Client: Which surface of the target does this nanobody cover?

Consultant: It covers a helix, a neighbouring strand edge and nearby loops on a DUF1292 domain-containing protein from Clostridium. The structures and binding changes we discuss are computed predictions, not observations.

Client: Here is the target: MNHSEFITVYNDAGKKVELELIDVVKLGSDEYVIAGPKDSNEAYAYKAVKRSASEVEYMSIGAGAEFNRVLEKFNSQDH

And the starting binder: QVQLQESGGGLVQPGGSLRLSCAASGTIFALHNMGWYRQAPGKERELVASILSSGLQIYAESVEGRFTISRDNVKNTLYLQMNSLKPEDTAMYYCRDLTTGSWGQGTQVTVSS

Co-folded model of the target and the binder:
């Protein structure tokens, strides 16, 4: 069953963008999402950042070791 | 064992384009997830883009809209089209088979005026 679930993320320019949620990746106590534009084969990774007990924001993580680890974990999951 | 051979690097001016290729052998390429990494002098190697066997493309946000990863499962070749190149894109670029962990030898991309 698919389900389109959309989230609002902050891109690397700090701009809010609405993206379709593809998957959730957990690394220790940190949580990330893989999300991309509707009707696209492109996706990006964002970090879930808790702002309060009930509020989460999804922030750009850029490239580097953190992105590497997220993608390596994502690749290890069944798709 | 998996063999990966990159090509297509070179010297280009800012704003220019290059297309990298990575020829794969010794594997069932169509079933594997593939990626491009880069390493600039004095920096850690970083993932730039990956493409799953399903065709899903995942990008570092720093290359959004400028780089496109693709694959040709008939030719067993991974590609990276790099447009609007900037000096900060200067690095050795490596192909990686993400399913097996194997690396290519790298191809140098230099963006300089």
């Amino acid at each position: 069953m698919n389900h389109s679930e959309f989230i609002t993320v902050y891109n690397d320019a700090g701009k809010k963008v609405e993206l379709e949620l593809i998957d959730v990746v957990k690394l220790g106590s940190d949580e990330y999402v893989i999300a991309g534009p509707k009707d696209s084969n492109e996706a990006y990774a964002y970090k879930a950042v808790k702002r309060s007990a009930s509020e989460v924001e999804y922030m750009s993580i850029g490239a580097g070791a953190e992105f590497n680890r997220v993608l390596e974990k994502f690749n290890s999951q069944d798709h | 064992q998996v063999q990966l051979q990159e090509s297509g690097g070179g010297l280009v001016q800012p704003g220019g384009s290059l297309r990298l290729s990575c020829a794969a052998s010794g594997t069932i390429f169509a079933l594997h997830n593939m990626g491009w990494y880069r390493q600039a002098p004095g920096k850690e190697r970083e993932l730039v883009a990956s493409i799953l066997s399903s065709g899903l493309q995942i990008y570092a946000e720093s290359v959004e809209g400028r780089f496109t990863i693709s694959r040709d499962n008939v030719k067993n070749t991974l590609y990276l089209q790099m447009n609007s190149l900037k000096p900060e894109d200067t690095a050795m670029y490596y192909c990686r088979d993400l399913t097996t962990g194997s690396w290519g030898q790298g191809t140098q991309v230099t963006v300089s005026s």

Consultant: Numbering runs sequentially along each chain, with no antibody scheme. Each candidate mutates the best binder so far, which we call the template.

Client: Is binding gained or reduced with Leu52 to Tyr, Gly55 to His and Tyr59 to Trp, all in CDR2? Leu52 rests on target Phe74 and His79, and Gly55 grazes target Asn41. Tyr59 lies against target Glu42 and Tyr44, pairing backbones with Ala43.

Consultant: Neither; predicted binding is about unchanged. Tyr52 trades target His79 for a hydrogen bond to Asn75, while His55 and Trp59 keep the old contacts. The template stays.

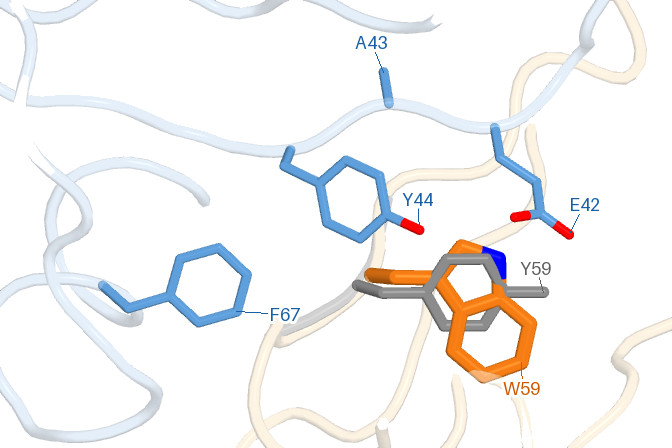
Tyr59 to Trp, old side chain gray and new orange, with target Glu42, Ala43 and Tyr44 in blue. Throughout, dashed lines are the polar contacts of just the one model drawn; the text follows the consensus of the predictions, so the two can differ.

Client: Could Ser54 to Asn boost affinity? This CDR2 serine has no lasting target contact.

Consultant: No, predicted binding stays level. Asparagine finds no steady partner either, which probably explains it.

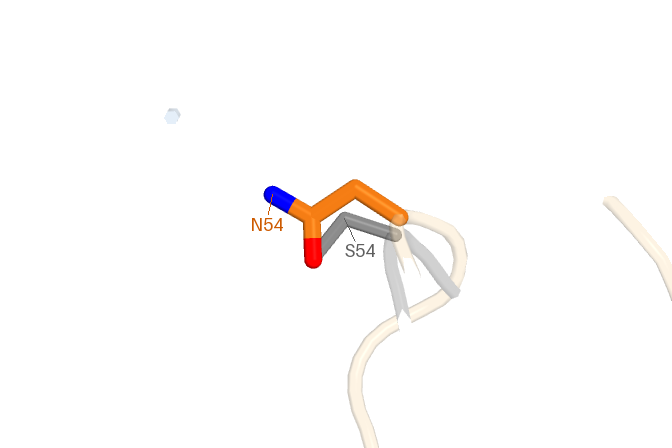
Ser54 to Asn, with no target residue near enough to draw.

Client: Do Gly55 to Ala, Tyr59 to Val and Leu98 to Pro help or hurt? Gly55 and Tyr59 sit by the target's strand edge, and Leu98 in CDR3 brushes target Asn75.

Consultant: They hurt badly in the prediction, leaving no reliable binding pose. Valine may lose the aromatic packing, or proline may distort CDR3.

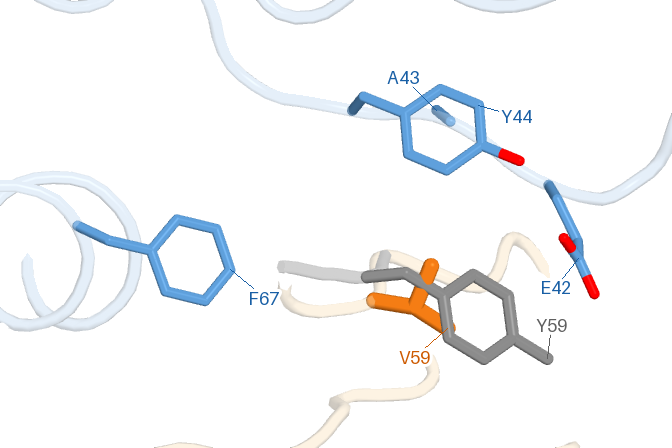
Tyr59 to Val beside target Glu42, Ala43 and Tyr44.

Client: Does the binder become less sticky with Leu31 to Phe in CDR1, plus Leu98 to Gly and Thr100 to Arg in CDR3? Only Leu98 reaches the target, lightly, at Asn75.

Consultant: Yes, it is predicted to be far less sticky, with no dependable pose. Glycine might loosen CDR3, but no mutation is isolated.

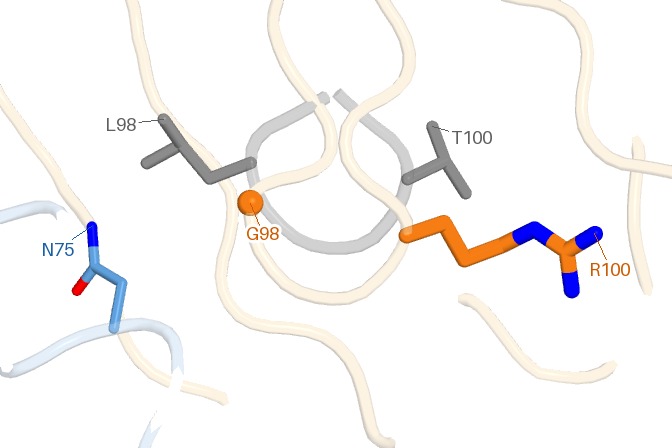
Leu98 to Gly and Thr100 to Arg, with target Asn75.

Client: Is binding gained or reduced with Ile28 to Gly in CDR1, Ser54 to Asn and Ile58 to Val? The first two lack steady contacts, while Ile58 in CDR2 nestles among target Ala43, Phe67, Leu71 and Phe74.

Consultant: Gained, by prediction, and this becomes the template. Val58 exchanges target Phe67 for Tyr44, Asn54 grazes target His79, and Leu98 settles against target Asn75. The smaller valine may fit better between strand and helix, though the credit cannot be assigned.

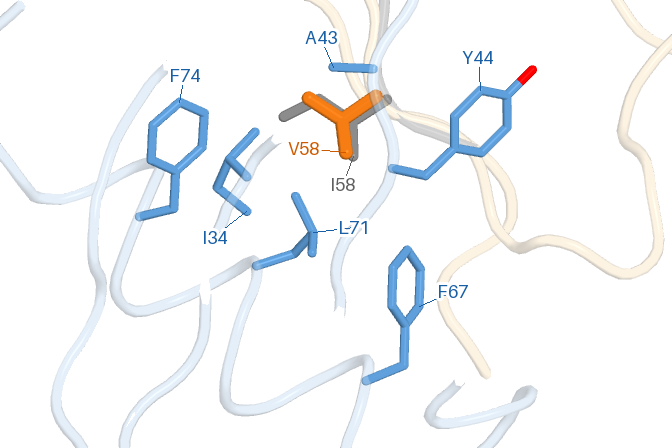
Ile58 to Val among target Ala43, Tyr44, Phe67, Leu71 and Phe74.

Client: Could Gly28 to Val, Asn54 to Ser and Leu98 to Ile boost affinity? Gly28 has no steady partner; the others meet target His79 and Asn75, respectively.

Consultant: No, predicted binding falls. Ile98 still meets target Asn75, but Ser54 loses its light contact and binder Glu61 stops packing against target Asp12. Those losses may contribute.

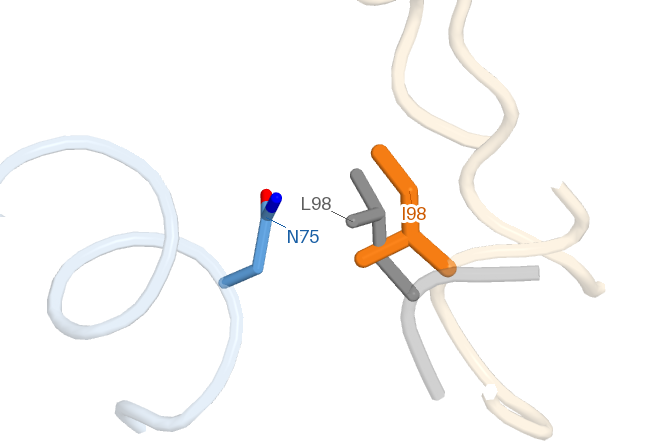
Leu98 to Ile beside target Asn75.

Client: Do Ser50 to Phe, Tyr59 to Phe and Arg96 to Val help or hurt? Ser50 in CDR2 skims target Leu71 and Asn75, Tyr59 lines the strand, and Arg96 in CDR3 forms a salt bridge with target Glu72.

Consultant: Neither, in the model. Phe50 presses on target Leu71 and Phe74, and Phe59 keeps the strand contacts, but the salt bridge disappears. Gain and loss may cancel.

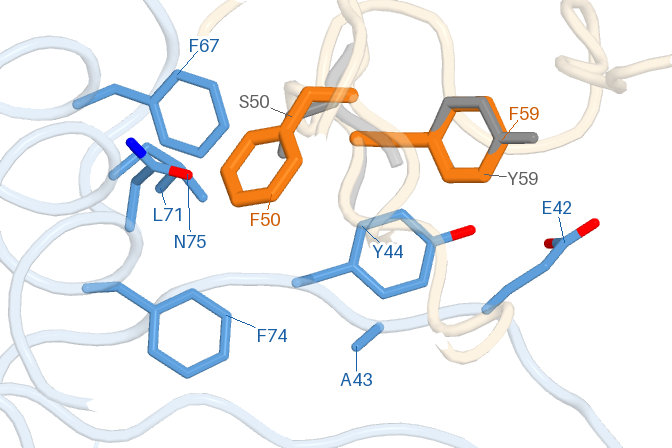
Tyr59 to Phe and Ser50 to Phe, with target Glu42, Tyr44, Leu71 and Phe74.

Client: Is the binder less sticky with Asn33 to Leu, Ser50 to Asn and Val58 to Tyr? Asn33 in CDR1 hydrogen-bonds to the backbone of target Asn75, Ser50 skims the helix, and Val58 sits between helix and strand.

Consultant: Yes, far less by prediction, and no convincing pose emerges. Tyrosine may overfill valine's space, and leucine's side chain cannot hydrogen-bond.

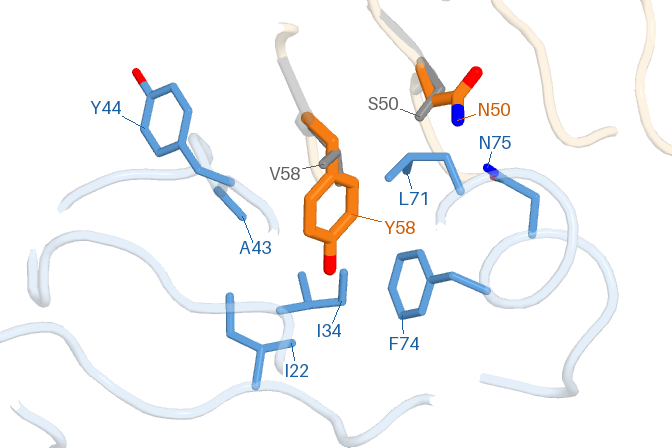
Val58 to Tyr and Ser50 to Asn, laid onto the template's pose near target Ala43, Leu71, Phe74 and Asn75.

Client: Is binding gained or reduced with Ser50 to Asp, Leu56 to Asp and Tyr59 to Val? Leu56 in CDR2 leans on target Ile22 and Phe74, while Ser50 borders the helix and Tyr59 the strand.

Consultant: Sharply reduced, the model says, and the pose is uncertain. Placing carboxylates against a greasy surface is probably costly, as losing the ring may be.

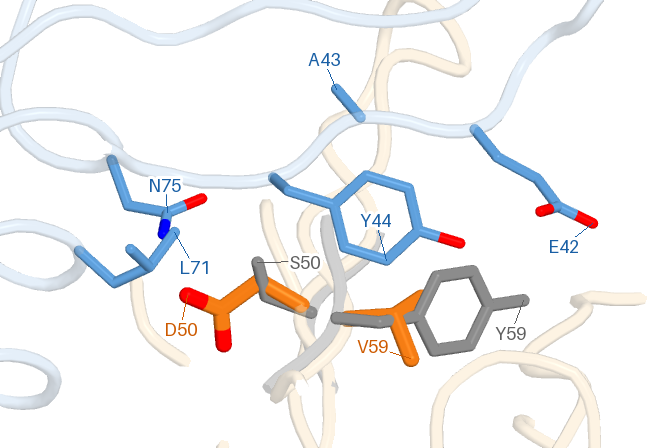
Tyr59 to Val and Ser50 to Asp, laid onto the template's pose near target Glu42, Tyr44, Leu71 and Asn75.

Client: Could Gln57 to Thr boost affinity? This CDR2 residue makes backbone hydrogen bonds with target Asn41 and Ala43.

Consultant: No, predicted binding drops steeply. Thr57 keeps those bonds and adds one to the backbone of target Asn41, while binder Val58 loses target Phe74. The branched threonine may disturb nearby packing, but the contacts hardly explain so large a drop.

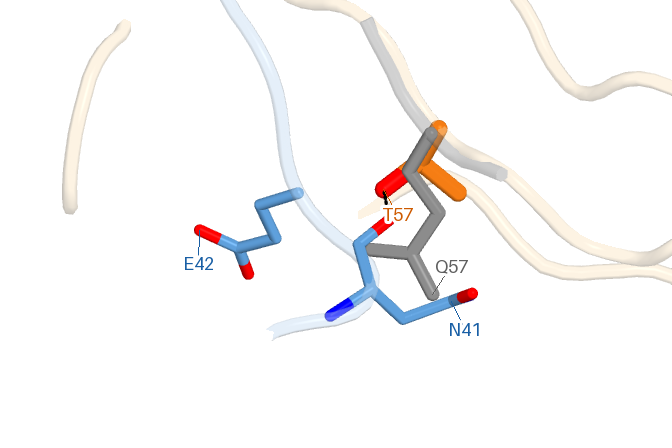
Gln57 to Thr beside target Asn41 and Glu42.

Client: Do Asn33 to Tyr, Leu56 to Thr and Gln57 to Tyr help or hurt? On the target, Asn33 holds Asn75, Leu56 covers Ile22 and Phe74, and Gln57 pairs with the strand edge.

Consultant: They hurt predicted binding greatly, with no trustworthy pose. Threonine offers less hydrophobic surface, and either tyrosine might crowd the interface.

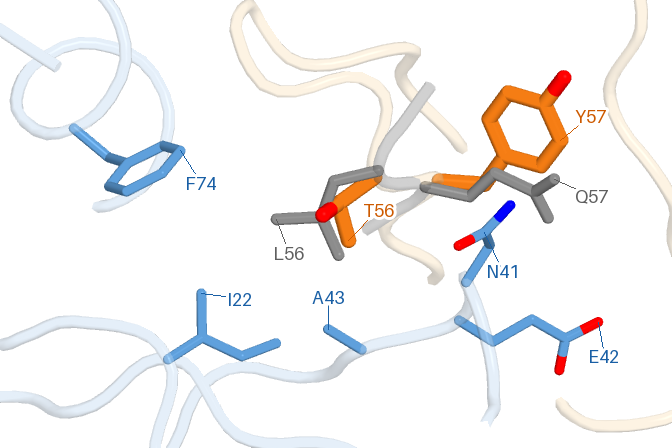
Gln57 to Tyr and Leu56 to Thr, with target Ile22, Asn41 and Phe74.

Client: Does stickiness fall with Gly55 to Met, Val58 to Ile and Arg96 to Tyr? On the target, Gly55 grazes Asn41, Val58 touches Ala43, Tyr44, Leu71 and Phe74, and Arg96 pairs with Glu72.

Consultant: Yes, it is expected to fall. Met55 adds nothing, Ile58 misses target Tyr44, and Tyr96 has no stable partner. Losing the salt bridge without new packing plausibly contributes.

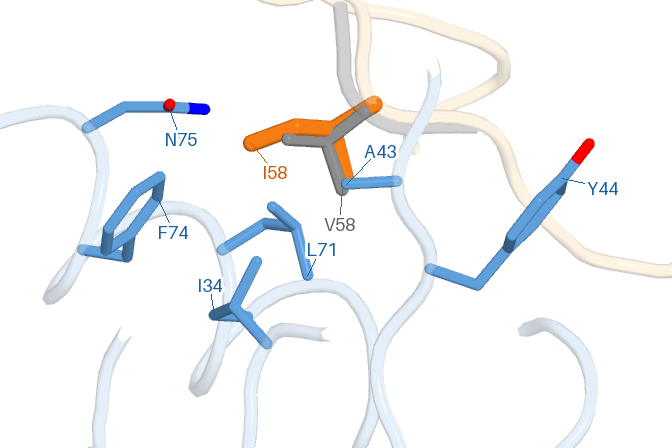
Val58 to Ile among target Ala43, Tyr44, Leu71 and Phe74.

Client: Is binding gained or reduced with Asn33 to His and Leu56 to Lys? Asn33 bonds to target Asn75, and Leu56 covers target Ile22 and Phe74.

Consultant: Greatly reduced in the prediction, with no clear pose. A charge on that hydrophobic patch is a plausible cause, though histidine could also disrupt the hydrogen bond.

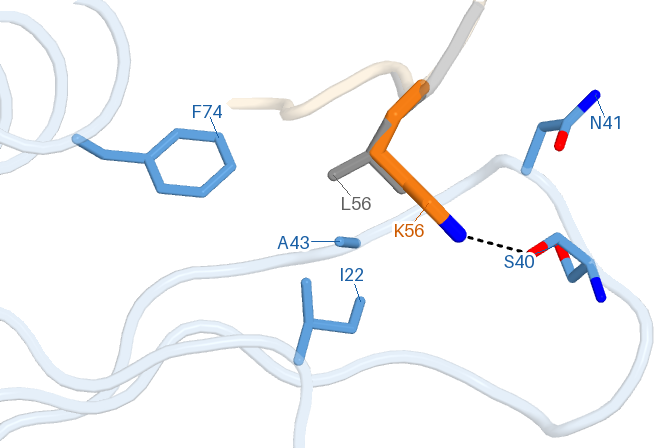
Leu56 to Lys near target Ile22 and Phe74.

Client: Could His32 to Ser in CDR1 and Thr100 to His in CDR3 boost affinity? Neither position touches the target steadily.

Consultant: Yes, predicted binding improves, and both join the template. The new residues also lack steady contacts, but binder Leu52 now reaches target Asn75. The effect may be indirect, through loop shape.

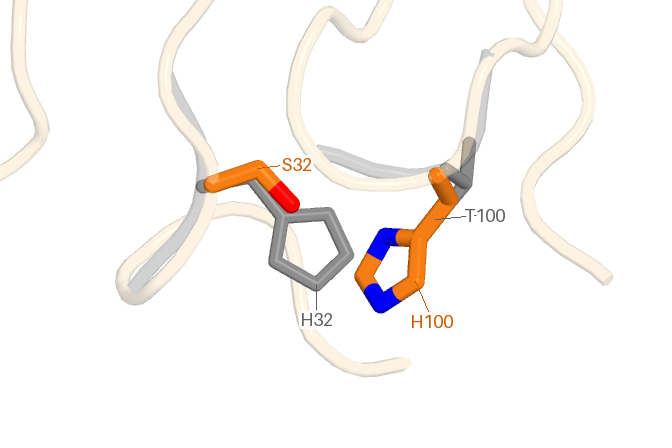
His32 to Ser and Thr100 to His, with no target residue near enough to draw.

Client: Does Val58 to Trp help or hurt? The valine sits against target Ala43, Tyr44, Leu71 and Phe74.

Consultant: It hurts severely in the model, which cannot place the binder reliably. This lone mutation suggests the space is too tight for a large ring.

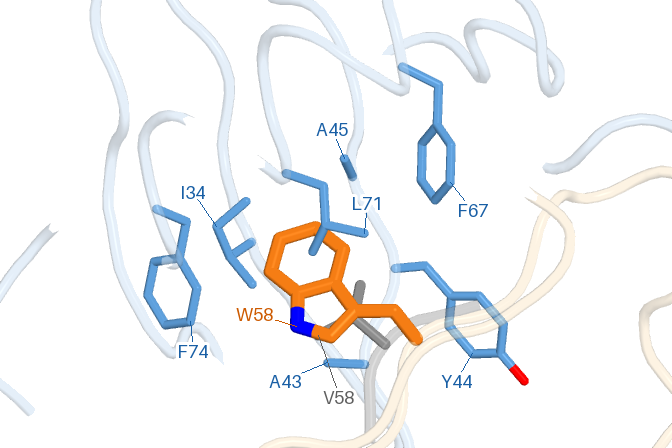
Val58 to Trp among target Ile34, Ala43, Tyr44, Leu71 and Phe74.

Client: Is the binder less sticky with Asn54 to Gly and Tyr59 to Phe? Asn54 brushes target His79, and Tyr59 lies on target Glu42 and Tyr44.

Consultant: Yes, much less, as computed. Phe59 keeps the strand contacts and Gly54 loses only a light touch, so contacts explain little. Since Phe59 also appears in a level candidate, glycine's flexibility is a suspect, though unproven.

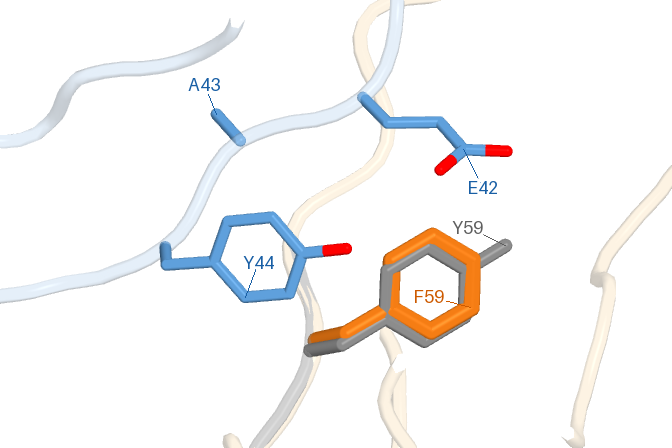
Tyr59 to Phe beside target Glu42, Ala43 and Tyr44.

Client: Is binding gained or reduced with Leu98 to Phe? The leucine rests against target Asn75.

Consultant: Gained, according to the prediction, and the template takes it. Phe98 spans target Glu72 and Asn75, so the broader ring probably helps by covering more helix.

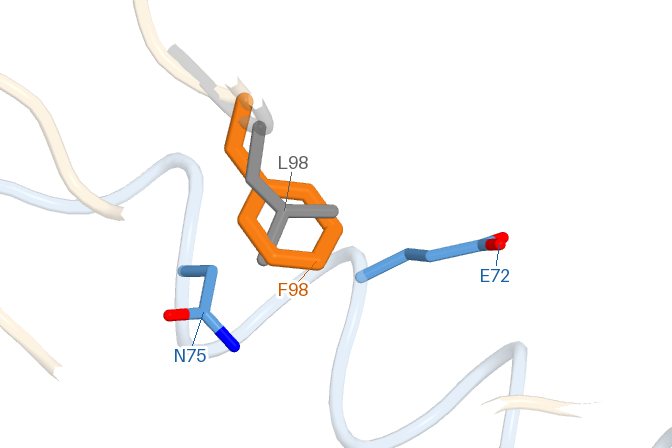
Leu98 to Phe beside target Glu72 and Asn75.

Client: Could Met34 to Leu in CDR1, Asn54 to Arg and His100 to Ser boost affinity? Met34 grazes target Asn75, Asn54 grazes target His79, and His100 has no steady partner.

Consultant: No, modelled binding stays about level. Arg54 only skims target Ile22 and His79, and the others make no lasting contact, so the interface probably changes little.

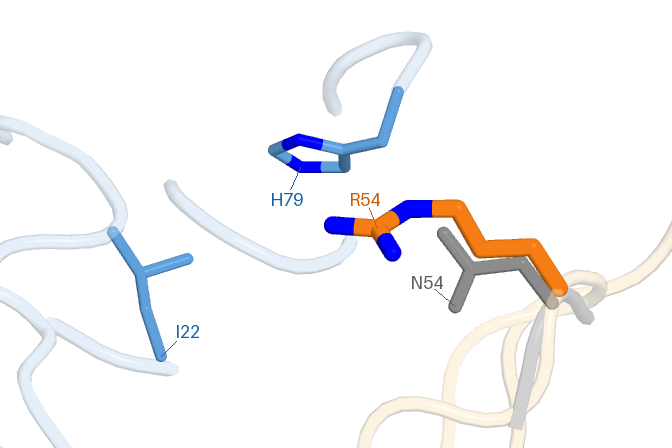
Asn54 to Arg near target Ile22 and His79.

Client: Which design is best overall?

Consultant: The template carrying Ile28 to Gly, His32 to Ser, Ser54 to Asn, Ile58 to Val, Leu98 to Phe and Thr100 to His. Its modelled interface is confident, and its predicted binding is far better than at the start.

Its sequence is: QVQLQESGGGLVQPGGSLRLSCAASGTGFALSNMGWYRQAPGKERELVASILSNGLQVYAESVEGRFTISRDNVKNTLYLQMNSLKPEDTAMYYCRDFTHGSWGQGTQVTVSS

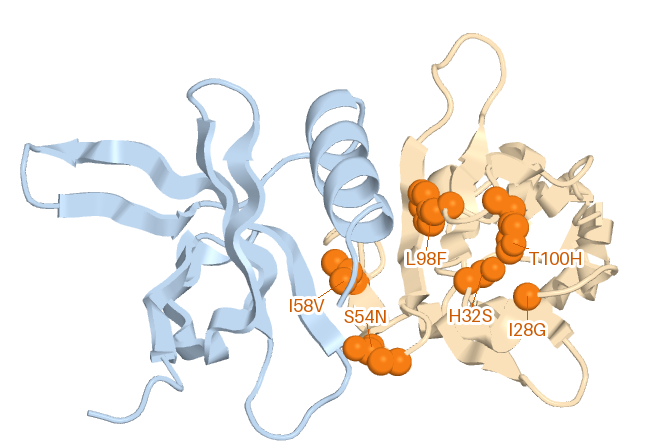
The whole complex, target pale blue and binder pale orange, with mutated side chains as orange spheres.

Client: What does this target want from a binder?

Consultant: The predictions favor binder Gln57 and Tyr59 pairing backbones with the target's strand edge, with a ring at 59 over target Glu42 and Tyr44. Beside them, they favor hydrophobic Leu56 and compact Val58. Along the helix, binder Leu47 and Leu52 supply packing, Asn33 bonds to target Asn75, Arg96 pairs with target Glu72, and aromatic Phe98 covers both of those target residues.

They argue most directly against tryptophan at binder position 58 and threonine at 57. Less certainly, because the mutations come in groups, they disfavor polar or charged residues at 56, valine at 59, glycine at 54, glycine or proline at 98, and replacing Asn33.